Interviewer: The target is a cupin domain protein from Candidatus Methanofastidiosa: MPFKNLKDIEEKVIYPGYKAKFIHSENITLAHWTIEEGSSFPEHFHENEQILSVLEGKLELRIGDKTKILKQGEAAIIPPYIAHSGKAIKKTNAIDVFYPLRRDYF

The starting binder is a nanobody, numbered sequentially along its chain: QVQLQESGGGLVQAGGSLRLSCAASGNFSPDDPMGWYRQAPGKEREFVAGIGIIGIGYADSVKGRFTISRDNAKNTVYLQMNSLKPEDTAVYYCAATPRRTTRLYWGQGTQVTVSS

A model of the two together, with the target as the first chain:
């Protein structure tokens, strides 16, 4: 079924305060994040390229040696294997796109 | 707990080759992503090469000269560095993010010095 409705998708807790609904295609993972105010995600990297787009709220994102607070309409590109971490300054809704698939999120 | 131990650093003349090794121990899986970063004096730590399940990545500055590989039986990652240049001089750090911990671990680093 090529059509998806977020209401039918199970929300998963990936890390405290970081919840997402995932859509996996053949090659791509898309995540709809709901991130609680004040929640931090630890510094990490992965083989996947990542694009993070903030739809609402404020997310502080460190990518390598650069840091920025992203707000509605702002996005970041995280290359493969580049260390990054996050902290929600306000409750945040964001979309992540990963290539290749994030199999660890299945 | 994951521990990363680098070896193989040293002094080499420009144009030379060196092979770095990083042995991983502790709660580590062969599928966990690993990589190499480096830090030159007065500069920020920068990505060099990474290896995952299917993906290998290189920084543009080392493409064609450096090769990352892995021996899963030994939980060891290698960085073969060829055609070394003085600008490759740095402390080289092994890094990993085990999926079980979702945290980045660093080795203690190994010095590579490339002389003119």
């Amino acid at each position: 079924m090529p059509f998806k409705n977020l209401k039918d998708i199970e929300e998963k807790v990936i890390y405290p305060g970081y919840k997402a609904k995932f859509i996996h295609s053949e090659n791509i993972t898309l995540a709809h994040w709901t991130i609680e105010e004040g929640s931090s995600f630890p510094e990490h990297f992965h083989e996947n390229e990542q694009i993070l787009s903030v739809l609402e709220g404020k997310l502080e994102l460190r990518i390598g040696d650069k840091t920025k607070i992203l707000k509605q309409g702002e996005a970041a590109i995280i290359p493969p294997y580049i260390a990054h971490s996050g902290k929600a300054i306000k409750k945040t809704n964001a979309i992540d796109v990963f290539y290749p698939l994030r199999r660890d999120y299945f | 707990q994951v521990q990363l131990q680098e070896s193989g650093g040293g002094l080499v003349q420009a144009g030379g080759s060196l092979r770095l090794s990083c042995a991983a121990s502790g709660n580590f899986s062969p599928d966990d992503p690993m990589g190499w970063y480096r830090q030159a004096p007065g500069k920020e730590r920068e990505f060099v090469a990474g290896i995952g399940i299917i993906g290998i990545g290189y920084a543009d500055s080392v493409k064609g000269r450096f090769t990352i590989s892995r021996d899963n039986a030994k939980n060891t990652v290698y960085l073969q560095m060829n055609s070394l240049k003085p600008e490759d001089t740095a402390v080289y750090y092994c890094a990993a993010t085990p999926r079980r911990t979702t945290r980045l671990y660093w080795g203690q680093g190994t010095q590579v010095t490339v002389s003119s």

Designer: Every structure and effect here is a computed prediction, unconfirmed by experiment.

Interviewer: Does G50L with T102S raise, lower or preserve the nanobody's predicted binding?

Designer: It lowers it sharply, so the starting design remains our reference. Binder G50 in CDR2 grazes target Y81, and T102 in CDR3 rests against target F41. The variant has no reliably predicted placement on the target, so contacts cannot show which mutation is responsible.

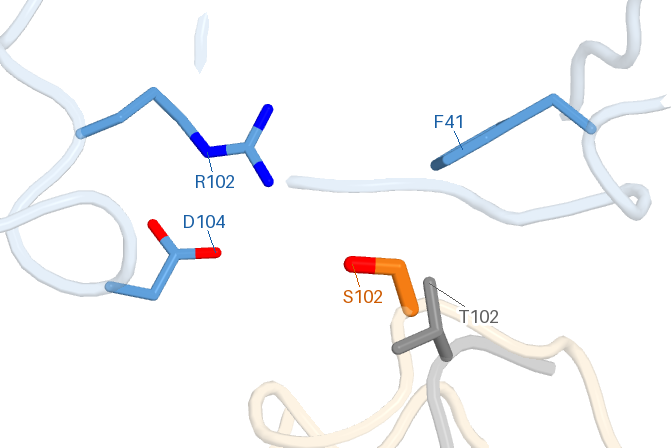
Binder T102S near target F41, R102 and D104, with the old side chain gray, the new one orange and target residues blue. In every panel, a dashed line is a polar contact in that particular model; the discussion ignores those that don't recur across predictions.

Interviewer: Can G55T be regarded as beneficial for engaging the target?

Designer: Yes, it is predicted to help, and this variant becomes the reference. The backbone at this CDR2 position already hydrogen-bonds to target E47 and Y81. Threonine keeps those bonds, adds side-chain bonds to both residues and sits against target P100. Its hydroxyl and methyl groups seem well matched to this partly polar, partly nonpolar spot, outweighing the packing lost between binder T97 and target F45.

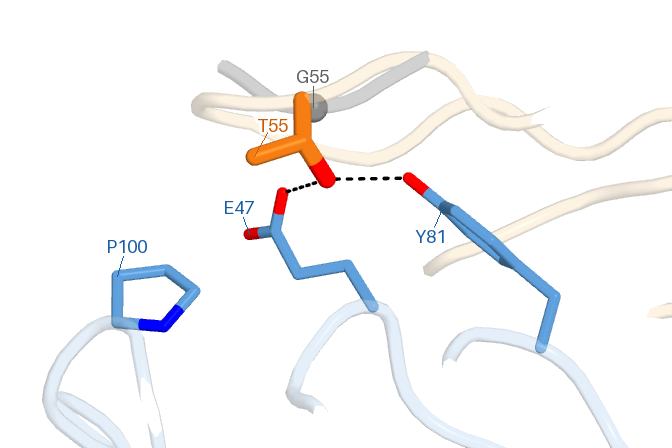
Binder G55T with target E47, Y81 and P100.

Interviewer: Do G50R, G52V and L104S together undermine what the reference does well?

Designer: Yes, predicted binding falls steeply, and no dependable complex emerges. In the reference, binder G50 and G52 lie by target Y81, with G52 bonding to it through the backbone, while binder L104 lies against target E43 and F45. Crowding at the glycines and loss of leucine's nonpolar surface are both plausible causes.

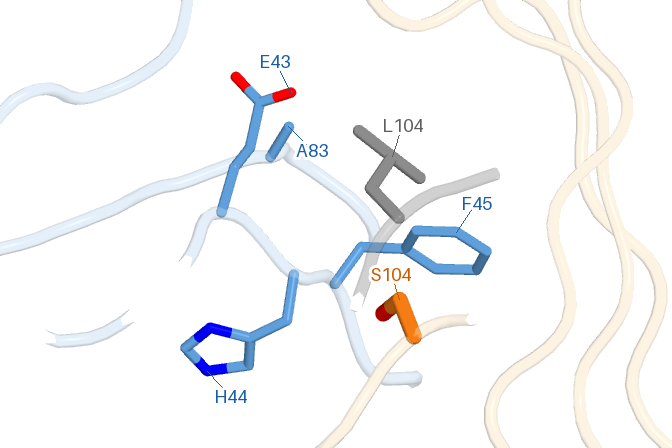
Binder L104S with target E43, H44, F45 and A83.

Interviewer: Is predicted binding lower or higher after G50P?

Designer: Much lower. Proline makes fuller contact with target Y81, and other contacts appear, including a salt bridge from binder R99 to target E47. But binder G52 loses its backbone hydrogen bond to target Y81, and I53 and I54 lose theirs to target E47. I infer that CDR2 needs glycine's small size or flexibility here to sit properly.

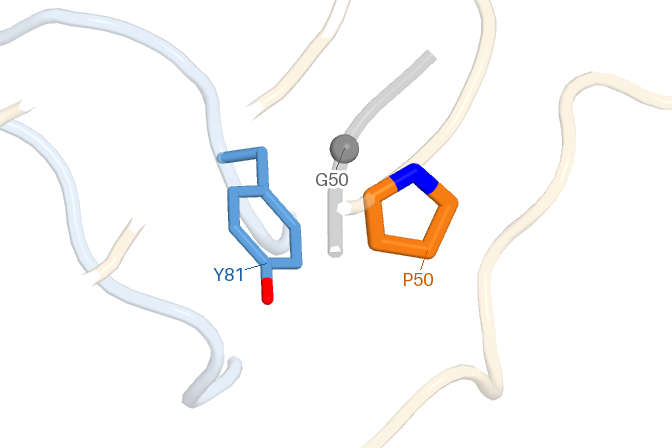
Binder G50P with target Y81.

Interviewer: Will P30T with T102N let the binder engage more strongly?

Designer: No, about as strongly in the prediction, so neither is kept. Position 30 in CDR1 makes no lasting contact as either residue, and asparagine at 102 leans on target F41 just as threonine does.

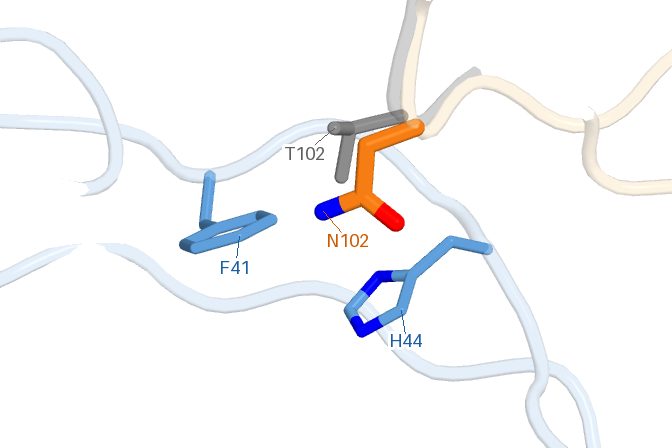
Binder T102N with target F41 and H44.

Interviewer: Does A96W with T97W raise, lower or preserve predicted binding?

Designer: It lowers it greatly. In CDR3, W96 loses alanine's light touch on target F45. W97 still meets target H44 but lacks threonine's hydrogen bond to the target F45 backbone. Further along, binder T102 shifts from target F41 to Y15 and P42, and binder L104 loses its backbone bond to target E43. The bulky pair appears to displace the loop.

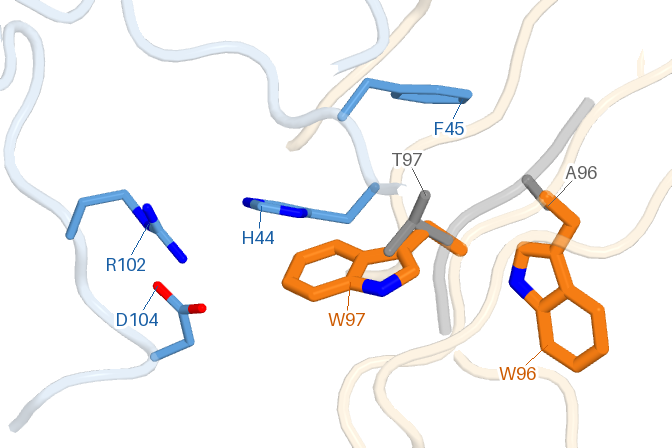
Binder T97W and A96W with target H44, F45, R102 and D104.

Interviewer: Can A95G be regarded as beneficial?

Designer: No, it is predicted to be inconsequential, and alanine stays. Removing its methyl group leaves only a faint contact with target F45, while binder P33 gains contact with target H46. That methyl seems dispensable.

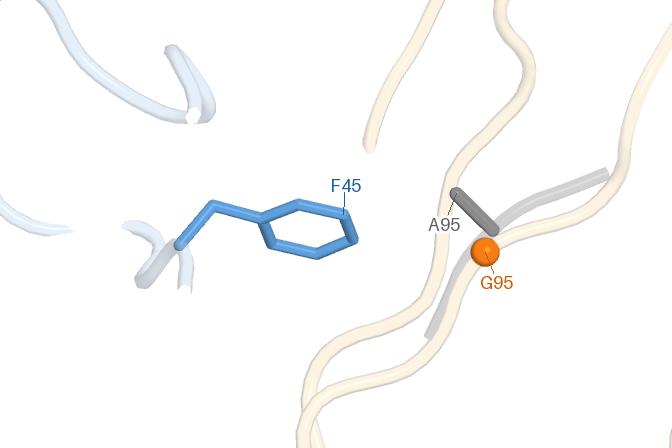
Binder A95G with target F45.

Interviewer: Does M34F undermine the reference's hold on the target?

Designer: No, predicted binding keeps pace, and the reference is unchanged. Methionine and phenylalanine both only skim target F45 and Y81 from CDR1, so the aromatic ring adds no real packing.

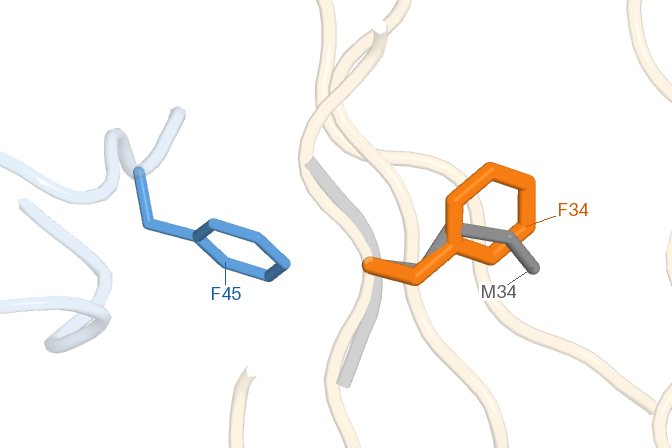
Binder M34F with target F45.

Interviewer: Is predicted binding lower or higher after G50K with I53K?

Designer: Far lower, with no trustworthy bound arrangement. The lysines replace a glycine beside target Y81 and an isoleucine whose backbone bonds to target E47. This fits the idea that binder position 50 needs glycine, although the effects of the two mutations cannot be separated.

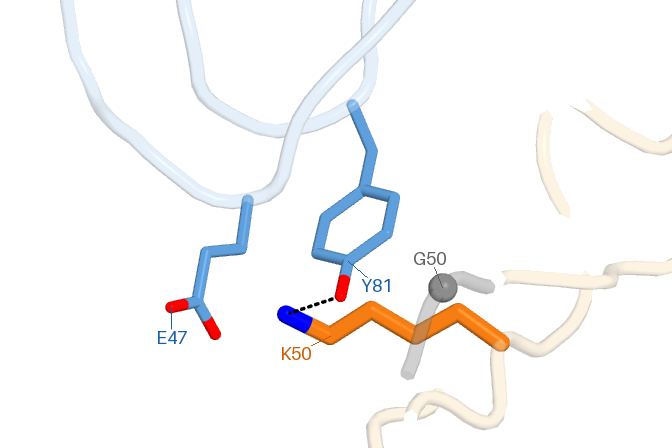
Binder G50K with target E47 and Y81.

Interviewer: Will T55G with R99P let the binder engage more strongly?

Designer: No, it is predicted to engage much less strongly. Returning to glycine gives up the bonds to target E47, the side-chain bond to target Y81 and the contact with target P100. Proline at binder position 99 hardly reaches target D104, where arginine rests, and binder L104 loses its backbone bond to target E43. Given the G55T result, losing threonine probably explains part of the drop, and proline may add to it.

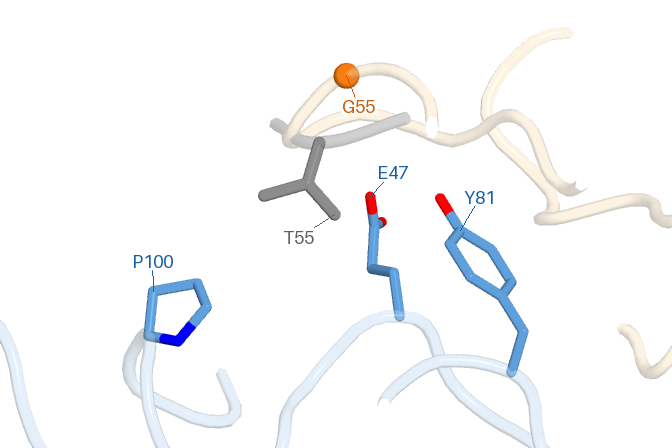
Binder T55G with target E47, Y81 and P100.

Interviewer: Does I53Y raise, lower or preserve predicted binding?

Designer: It preserves it, and is not carried forward. Tyrosine keeps the backbone bond to target E47 and reaches target R103 with no evident benefit. The backbone seems to matter more than the side chain here.

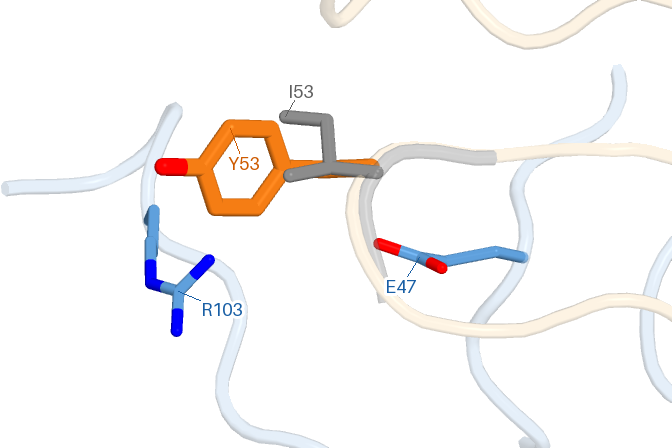
Binder I53Y with target E47 and R103.

Interviewer: Can L104N be regarded as beneficial?

Designer: No, it is predicted to be detrimental. Asparagine retains the backbone bond to target E43 and still lies against target E43 and F45, and binder W106 even gains a hydrogen bond to that glutamate. The contacts therefore don't explain the decline, though a polar amide may suit the target's phenylalanine ring less well than leucine does.

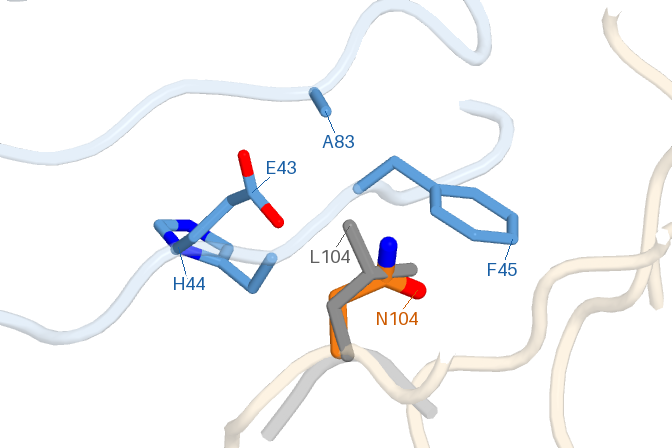
Binder L104N with target E43, H44, F45 and A83.

Interviewer: Does I51G with R99K undermine what the reference does well?

Designer: Yes, predicted binding suffers badly. Locally little changes: position 51 still brushes target Y81, and lysine meets target D104 as arginine does. But binder T55 loses its side-chain bonds to target E47 and Y81 and trades packing with target P100 for E47 and P80. Isoleucine may brace CDR2, though this pair doesn't isolate it.

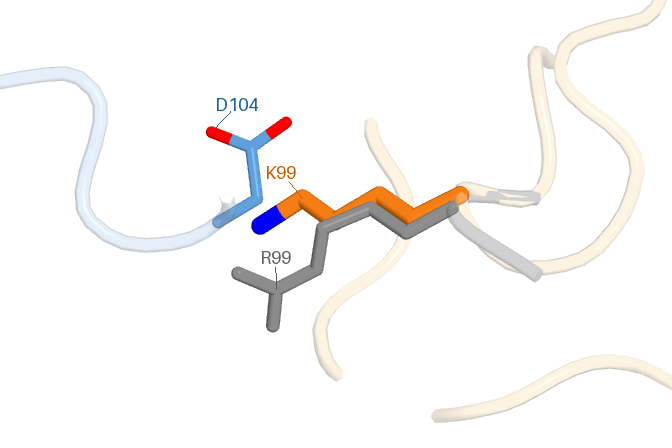
Binder R99K with target D104.

Interviewer: Is predicted binding lower or higher after G35F with R103K?

Designer: Much lower, and the binder cannot be placed with confidence. In the reference, binder G35 just reaches target F45, and binder R103 lies against target P42. A large ring replacing glycine could crowd the interface, but the lysine may also contribute.

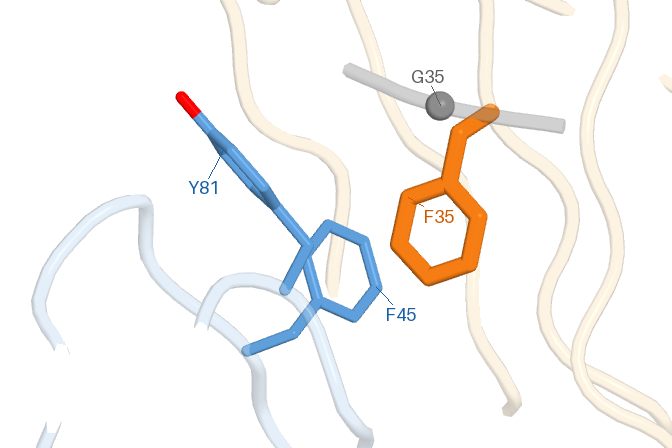
Binder G35F with target F45 and Y81.

Interviewer: Will I53V, P98N and T102K together let the binder engage more strongly?

Designer: Yes, more strongly by prediction, and this variant becomes the reference. Binder V53 keeps the backbone bond to target E47, and N98, like proline, makes no consistent contact. Binder K102 spans target Y15 as well as F41, although L104 loses its backbone bond to target E43. Lysine's long hydrocarbon stem may suit those aromatic rings, but the gain belongs to the three mutations together.

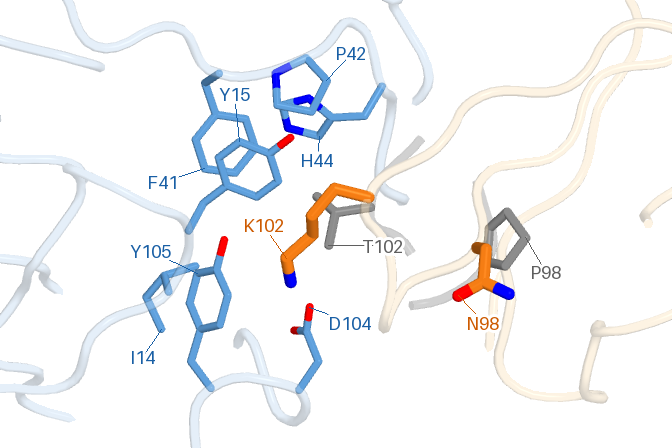
Binder T102K and P98N with target residues including Y15, F41, P42 and D104.

Interviewer: Does I56L with L104I raise, lower or preserve predicted binding?

Designer: It lowers it. Position 56 stays at the fringe of target Y81. Binder I104 keeps contact with target E43 and F45 and regains the backbone bond to E43, while binder R103 picks up target P42. These contacts don't account for the loss.

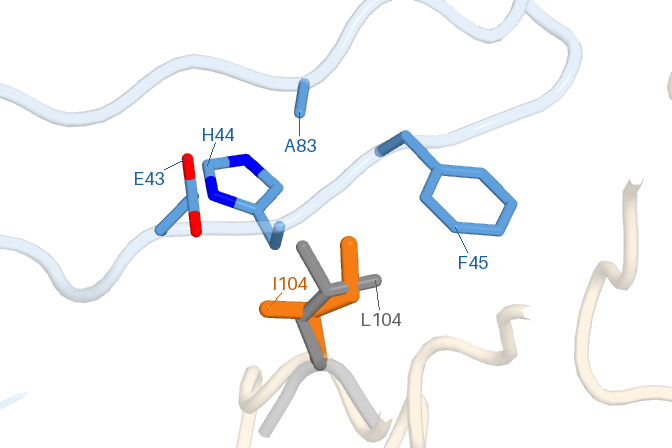
Binder L104I with target E43, H44, F45 and A83.

Interviewer: Can F28I with R99L be regarded as beneficial?

Designer: Yes, the pair is predicted to help, and both join the reference. Position 28 in CDR1 has no persistent target contact before or after, and leucine takes over arginine's contact with target D104. A positive charge seems unnecessary beside that aspartate, but the contacts reveal neither why the pair helps nor which mutation matters.

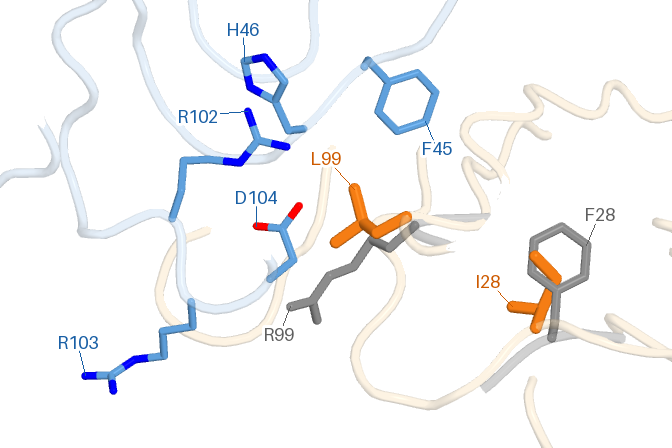
Binder R99L and F28I with target F45, H46, R102, R103 and D104.

Interviewer: Does G50P with G57I undermine what this reference does well?

Designer: Yes, predicted binding drops a long way. Both new side chains press against target Y81, which the glycines only graze. I57 also reaches target P80, and binder K102 gains a salt bridge to target D104. However, binder Y37 loses its bond to the target A83 backbone, T55 leaves target P100, and P33 leaves target H46. As with G50P alone, filling this space appears to disturb more useful contacts.

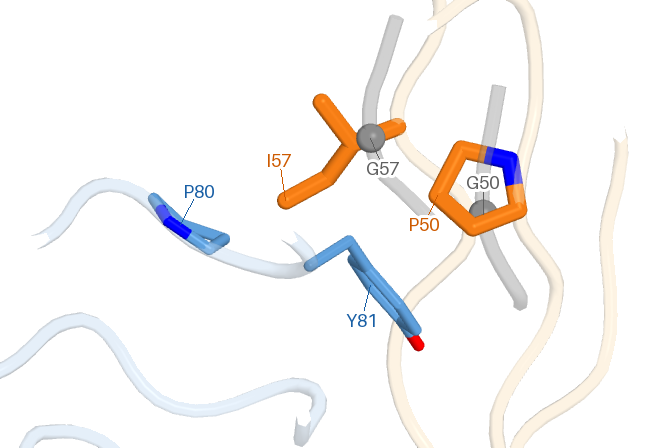
Binder G57I and G50P with target P80 and Y81.

Interviewer: Which design comes out best overall?

Designer: The one carrying F28I, I53V, G55T, P98N, R99L and T102K. It is predicted to bind far better than the start, with a confidently modelled interface. Its sequence is: QVQLQESGGGLVQAGGSLRLSCAASGNISPDDPMGWYRQAPGKEREFVAGIGVITIGYADSVKGRFTISRDNAKNTVYLQMNSLKPEDTAVYYCAATNLRTKRLYWGQGTQVTVSS

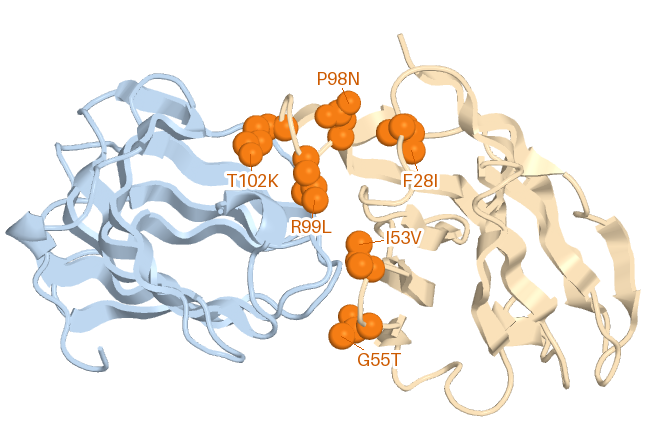
The whole final complex, with the target pale blue, the binder pale orange and side chains that differ from the start as orange spheres.

Interviewer: What does this target want from a binder?

Designer: The predictions favor a CDR2 whose backbone, from positions 52 to 55, hydrogen-bonds to target E47 and Y81. Threonine at 55 is the only gain traced to a single mutation, offering a hydroxyl to both residues and nonpolar contact to target P100. The framework contributes too, though no variant probes it: binder Y37 bonds to the target backbone at Y81 and A83, F47 covers target Y81 and I82, and E44 meets target D65.

Around target F45, the favored design has binder P33, a small residue at 95, a hydrogen-bonding threonine at 97 and leucine at 104, where asparagine does worse. Lysine at 102 against target Y15 and F41, and leucine at 99 beside target D104, are favored as parts of combinations. Binder position 53 accepts isoleucine, valine or tyrosine with its backbone bond intact.

The predictions argue most consistently against replacing binder G50. With less certainty, since those mutations come in groups, they also discourage bulk at binder positions 35, 52, 57, 96 and 97, and glycine at 51. They favor added contacts only where the hydrogen bonds from CDR2 to target E47 and Y81 survive.